Engineer: A phenylalanine sits amid charged and polar side chains on a helix of our target, a putative nucleotidyltransferase from Bacillota. The binder is a 73-residue minibinder.

The target sequence is MDSNQISNTLQDILSTKQEIVFVYLFGSVAKGSENKLSDIDIAIYLNKDNMPPSGNFGYKAELIAELEEKIEKEIDLVILNDVSLELAFNIIKDGKLVLCNSKRKRADFHFRTQRDYLDFKPFLQVQDDYLNEWLYSESKR

The starting binder is SEEEKKERVKEALEELIESSDDDDAEIFEKYFEYFEENGSLEKLLKIIKFAKEIIEDESLDDLFDEVIEILEN

This is the structural model for those sequences.
């Protein structure tokens, strides 16, 4: 199953779940490395006010089990609401959008993540200045 | 001048807000507030480029491109 087939399958499964605001593929699948992956890396942003009931294992574990049954591949799933700032920034920068039920909520998440990532720089300025300048240089290639 | 560029950016952002529907306008108002508080042209450029990609509204492309051009030059 290639990257487009994975994306379409995820859209079919996830589009009916009202708690899901938007979904990214990230990692190797987002880069187009089909069929060489043992795992599919998925990032989901949730509307916490609209969560369905879940069992003792929780929403995330139950969703992973559903996806693995239907796709027949291992799923690595992250909840964007709860990830580190660095991972969130990398997912919005490099990930492939699978579905989006609210452009406004997605744009707000991107804004907050970019704002916090770019503003966090003064806190780490002394130690990370070299890395940030190197990253800017690489991105202009 | 940098002050002239900041004035042009503010005017272009206000036009983007006025041209947007209520939901998008609310988002662009957050961008305007961030710019007023921080004044960082480089940070705003990164935010606006992502916003253009996310919103994907062809009717706003010229306005987005105007903001981006001011920020890049």
């Amino acid at each position: 199953m290639d990257s487009n087939q994975i994306s379409n399958t995820l859209q079919d499964i996830l589009s009916t779940k009202q708690e899901i605001v938007f979904v990214y593929l990230f990692g190797s699948v987002a880069k187009g490395s089909e069929n060489k992956l043992s795992d599919i890396d998925i990032a989901i942003y949730l509307n916490k006010d609209n969560m369905p009931p879940s069992g003792n294992f929780g929403y995330k574990a139950e969703l992973i089990a559903e996806l693995e049954e239907k796709i027949e591949k291992e799923i690595d799933l992250v909840i964007l609401n709860d990830v580190s700032l660095e991972l969130a920034f990398n997912i919005i920068k490099d990930g492939k959008l699978v579905l989006c039920n609210s452009k406004r909520k997605r744009a707000d998440f991107h804004f907050r993540t970019q704002r916090d990532y770019l503003d966090f720089k003064p806190f780490l300025q002394v130690q990370d200045d070299y890395l940030n300048e190197w990253l800017y240089s690489e991105s202009k290639r | 001048s940098e002050e002239e560029k900041k004035e042009r950016v503010k005017e272009a952002l206000e036009e983007l807000i006025e041209s947007s529907d209520d939901d998008d306008a609310e988002i662009f108002e957050k961008y305007f507030e961030y710019f007023e508080e921080n004044g960082s042209l480089e940070k705003l450029l990164k935010i606006i480029k992502f916003a253009k990609e996310i919103i994907e509204d062809e009717s706003l492309d010229d306005l987005f491109d105007e903001v981006i051009e001011i920020l890049e030059n």

Analyst: All structures and binding outcomes here are computed, and none is measured. That phenylalanine is target F111, and at the start the binder meets it with K30, Y31 and Y34 from helix 2 and I47 from helix 3. Each design changes the best binder so far, the parent sequence, and is compared with it.

Engineer: Where does Y31F+K43E land relative to the starting binder?

Analyst: Below it, in the prediction. Binder Y31 loses its hydroxyl but keeps the ring that lay against target F111. Binder K43, on helix 3, rested on target L118 and formed a salt bridge with D119. The variant has no reliable placement on the target. Glutamate may repel D119, though the changes are not tested separately.

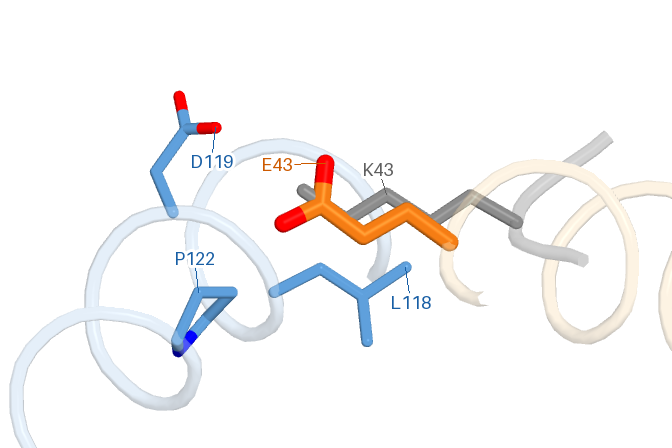
K43E beside target L118, D119 and P122, with the old side chain gray, the new one orange and target residues blue. These views use one predicted model apiece and draw its polar contacts as dashes; only those that persist from model to model count as bonds in the text.

Engineer: Does Y31M+F50E hurt binding?

Analyst: No, it helps predicted binding greatly, and this becomes the parent sequence. Binder M31 keeps the contact with target F111. On helix 3, F50 lay against target K93 and Q114, whereas E50 lies against H110 and Q114 and hydrogen-bonds to H110. Binder Y34 also gains packing with target D119. Glutamate plausibly suits its polar neighbours better than a phenyl ring, but the gain belongs to the pair.

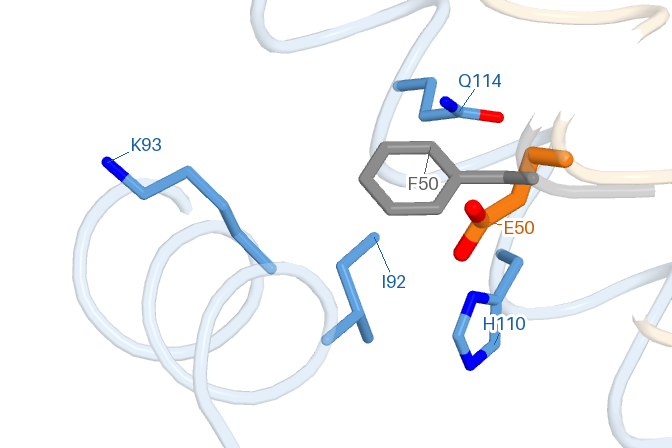
F50E with target I92, K93, H110 and Q114.

Engineer: If M31A+Y34V were the only difference from the parent sequence, would binding remain the same?

Analyst: No, it is expected to fall sharply. Both binder residues covered target F111, and Y34 also reached R115 and hydrogen-bonded to D119. No dependable bound arrangement remains, probably because alanine and valine are too short to cover that surface.

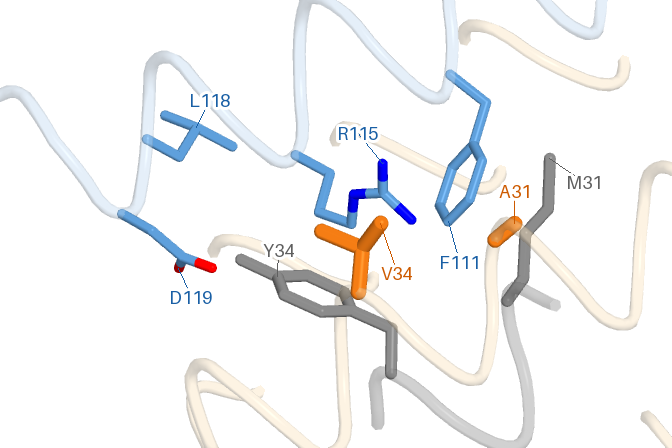
M31A+Y34V laid onto the earlier design's pose, with target F111, R115, L118 and D119.

Engineer: Rate D23I+K43L: helps, hurts, or neutral?

Analyst: Hurts, and badly, by the prediction. Binder D23, on helix 2, sat against target R104, while K43 paired with target D119. Each change puts a hydrocarbon beside a charged partner, and the binder's position becomes uncertain. Lost charge complementarity could be the cause, at either site or both.

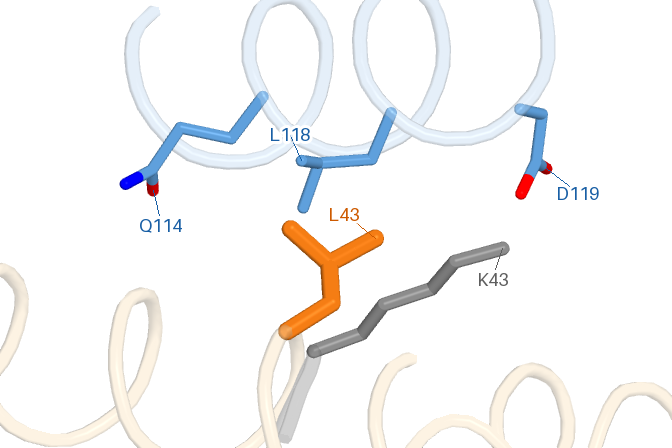
K43L laid onto the earlier design's pose, with target Q114, L118 and D119.

Engineer: Does E50M weaken binding?

Analyst: Yes, modelled binding is weaker. Methionine still meets target H110 and Q114 and adds I92, but the hydrogen bond to H110 goes. Since this change comes alone, it suggests that a polar interaction is worth more here than extra hydrophobic contact. E50 stays.

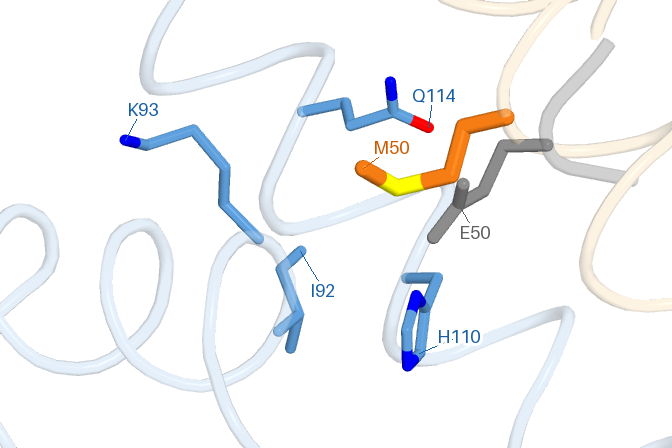
E50M with target I92, K93, H110 and Q114.

Engineer: After K43T, does the binder hold the target more or less tightly?

Analyst: More tightly, the prediction suggests, so T43 joins the parent sequence. Threonine keeps the contact with target L118 and replaces the salt bridge to D119 with a hydrogen bond. Binder I47 also comes against target R115. A short polar side chain may let helix 3 settle closer while still engaging the aspartate.

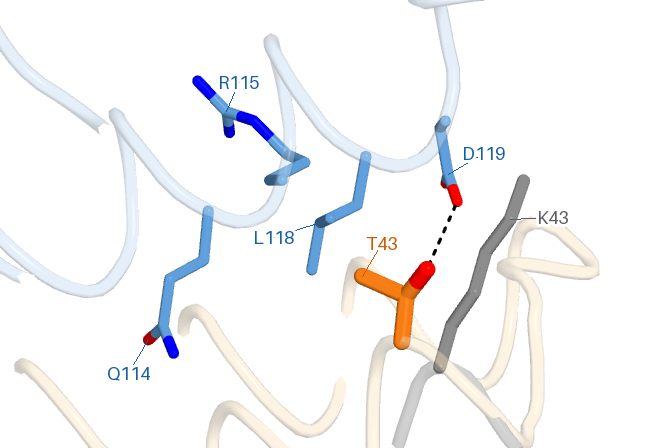
K43T with target Q114, R115, L118 and D119.

Engineer: Where does I55Q land relative to the parent sequence?

Analyst: Far below it in computed binding. Binder I55, on helix 3, only grazes target K103 in the parent sequence, and glutamine does the same. The contacts do not explain the drop.

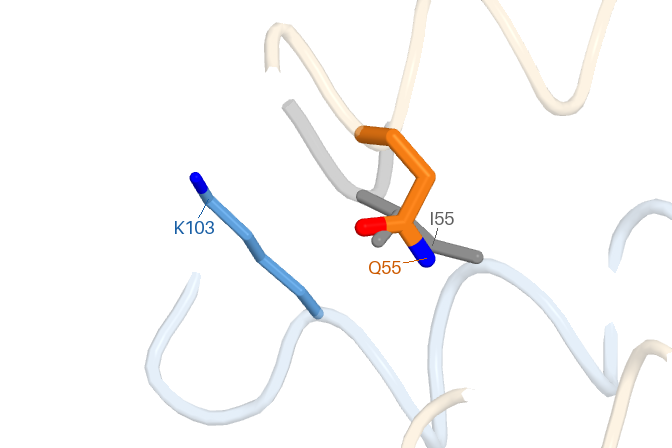
I55Q with target K103.

Engineer: Does M31L+S40A hurt binding?

Analyst: Yes, predicted binding suffers severely. Binder M31 lay on target F111, and S40, in a loop, just brushed target D119. The variant finds no convincing fit. Branched leucine may adapt to the ring less well than flexible methionine, or the loop may need its serine.

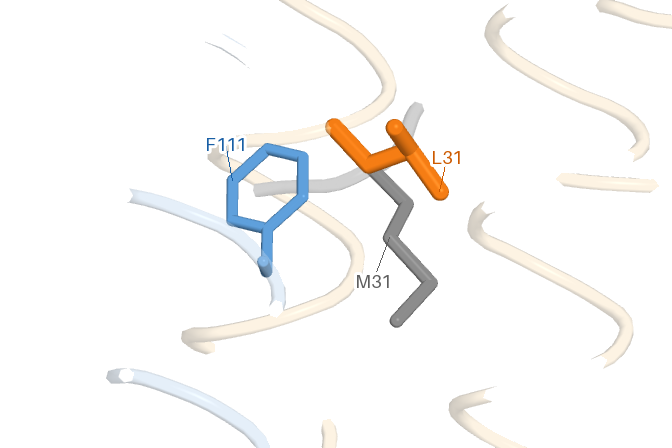
M31L with target F111.

Engineer: With I27K+M31Q as the only difference, would binding stay the same?

Analyst: No, modelled binding drops steeply. On helix 2, binder I27 leaned on target D108 and M31 on F111. Lysine could in principle pair with the aspartate, but no trustworthy complex emerges. Making both positions polar probably erodes the hydrophobic face of this helix.

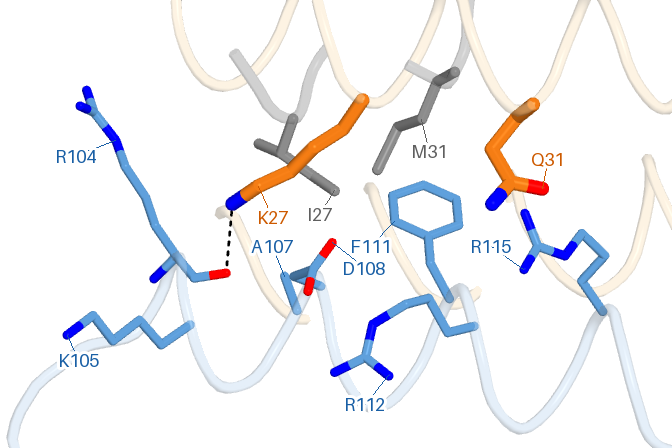
I27K+M31Q with nearby target residues including R104, A107, D108 and F111.

Engineer: How does Y34R rate: helpful, harmful or neutral?

Analyst: Very harmful to predicted binding. The binder's tyrosine spanned target F111, R115 and D119, with a hydrogen bond to the last. With arginine, the binding mode is unresolved. Its charge could suit D119 but may repel R115, and it lacks the aromatic ring. Valine lacked that ring too, so both results fit a preference for tyrosine.

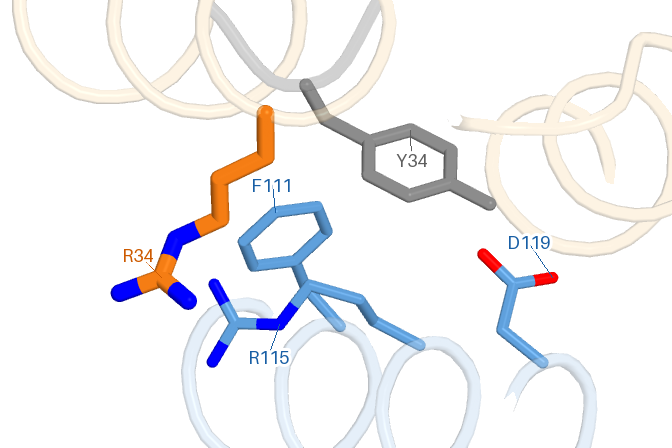
Y34R laid onto the earlier design's pose, with target F111, R115 and D119.

Engineer: Does K30Y+G39E weaken binding?

Analyst: Yes, by a wide computed margin. Binder K30 formed a salt bridge with target D108 and lay along F111, while G39, in the loop, had no lasting target contact. The variant cannot be placed with confidence. Tyrosine cannot supply the salt bridge, and replacing glycine may strain the loop, so either could be responsible.

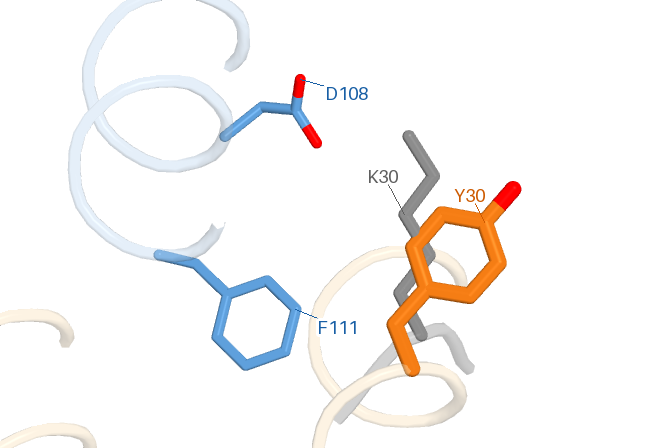
K30Y with target D108 and F111.

Engineer: After K30R+E50L, is binding tighter or looser?

Analyst: Much looser, going by the prediction, and no clear pose remains. Arginine keeps the charge that binder K30 offered target D108, though its broader tip may fit poorly beside F111. Leucine cannot make E50's hydrogen bond to target H110. That echoes E50M, but does not clear the arginine.

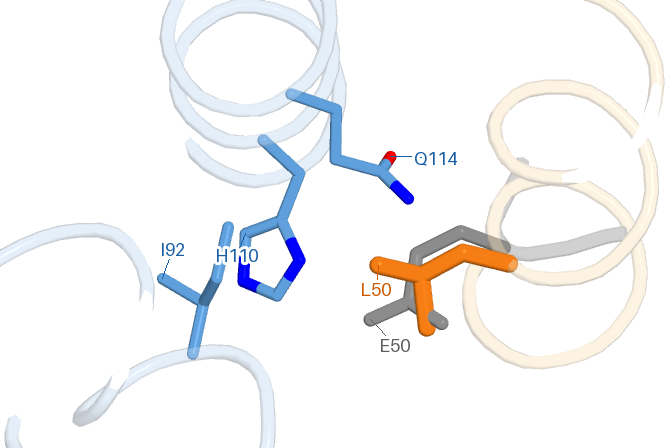
E50L with target I92, H110 and Q114.

Engineer: Where does I55K stand against the parent sequence?

Analyst: Far below it in modelled binding. The binder's isoleucine only skimmed target K103, and the lysine variant has no settled placement. Like charges might repel, but neutral glutamine also did poorly. A reason that fits both is that isoleucine supports the binder's own fold, although the target contacts cannot show this.

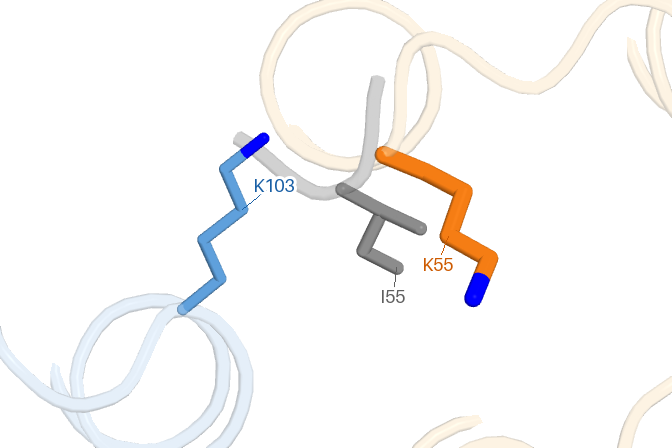
I55K with target K103.

Engineer: Does D23W+S40E hurt binding?

Analyst: Yes, the predicted loss is large. Binder D23 had only marginal contact with target R104, as did S40 with D119, yet the variant has no reliable docking position. Tryptophan adds bulk and removes an acid near a basic patch, while glutamate adds an acid near another acid. Either might be unfavorable.

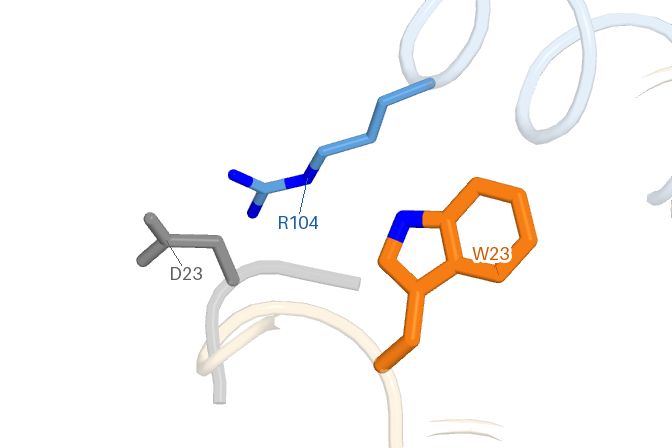
D23W laid onto the earlier design's pose, with target R104.

Engineer: If A51N were the only difference, would binding remain the same?

Analyst: No, it is predicted to increase, and N51 enters the parent sequence. On helix 3, A51 made no consistent contact, whereas asparagine hydrogen-bonds to target H110 and Q114. The binder shifts, and its D22 and D23 form salt bridges with target K103. In exchange, binder I27 leaves target D108, T43 leaves L118, and Y34 loses its hydrogen bond to D119. An amide can both donate and accept hydrogen bonds, and the new polar contacts appear to outweigh those losses.

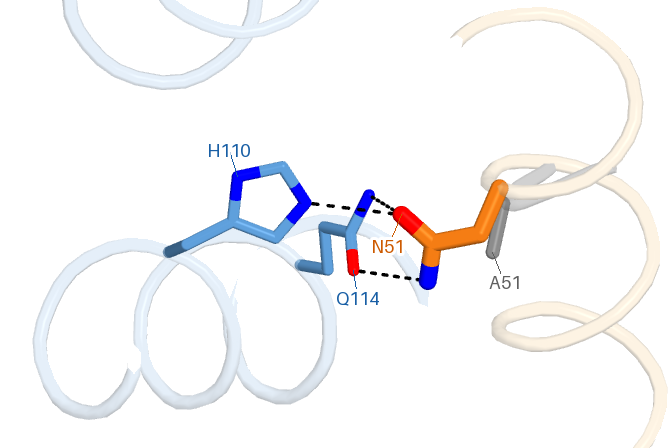
A51N with target H110 and Q114, the old binder laid onto the new pose.

Engineer: Rate S19A+E56G: helps, hurts, or neutral?

Analyst: Hurts predicted binding greatly. Binder position 19, on helix 1, and position 56, in a loop, make no stable target contact before or after. Still, the pose moves, and binder D22 and D23 lose their salt bridges to target K103. Binder Y34 and E50 regain hydrogen bonds to target D119 and H110 respectively, and T43 returns to L118. The effect is presumably indirect, perhaps through glycine loosening the end of helix 3.

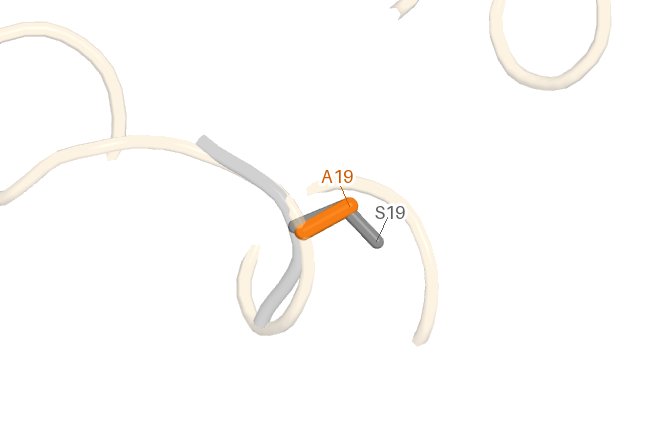
S19A, the old binder laid onto the new pose, with no target residue close enough to draw.

Engineer: Which design is best overall?

Analyst: The one carrying Y31M+K43T+F50E+A51N. Its predicted binding is far better than the starting binder's, and its interface is modelled with confidence.

Its sequence is SEEEKKERVKEALEELIESSDDDDAEIFEKMFEYFEENGSLETLLKIIKENKEIIEDESLDDLFDEVIEILEN

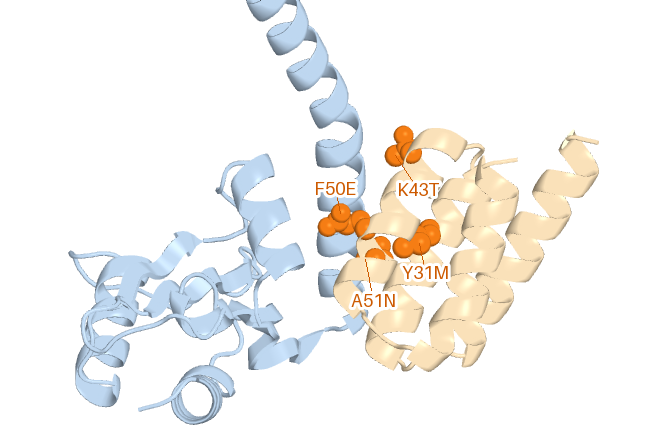
The whole final complex, target pale blue and binder pale orange, with side chains that differ from the start as orange spheres.

Engineer: What does this target want from a binder?

Analyst: The predictions favor a nonpolar cover over target F111, made from binder M31, the ring of Y34, I47 and the long side chain of K30, which also forms a salt bridge with target D108. Binder I27 extends that face over target A107 and H110.

Around it, they favor matched polar groups. Binder N51 offers an amide to target H110 and Q114, and T43 a short hydrogen-bonding side chain to target D119. Acids meet the target's lysines: binder D22 and D23 pair with K103, and E50, in the final pose, pairs with K93 and rests on F89.

Single changes argue against methionine at binder position 50, arginine at 34, and glutamine or lysine at 55. Paired changes, with less certain blame, argue against shrinking the cover over F111 or making it polar, replacing K30, removing the acid at 23, and putting acids near target D119. The predictions also favor keeping binder S19, G39, S40 and E56, since designs that alter them do much worse even though they have little or no target contact.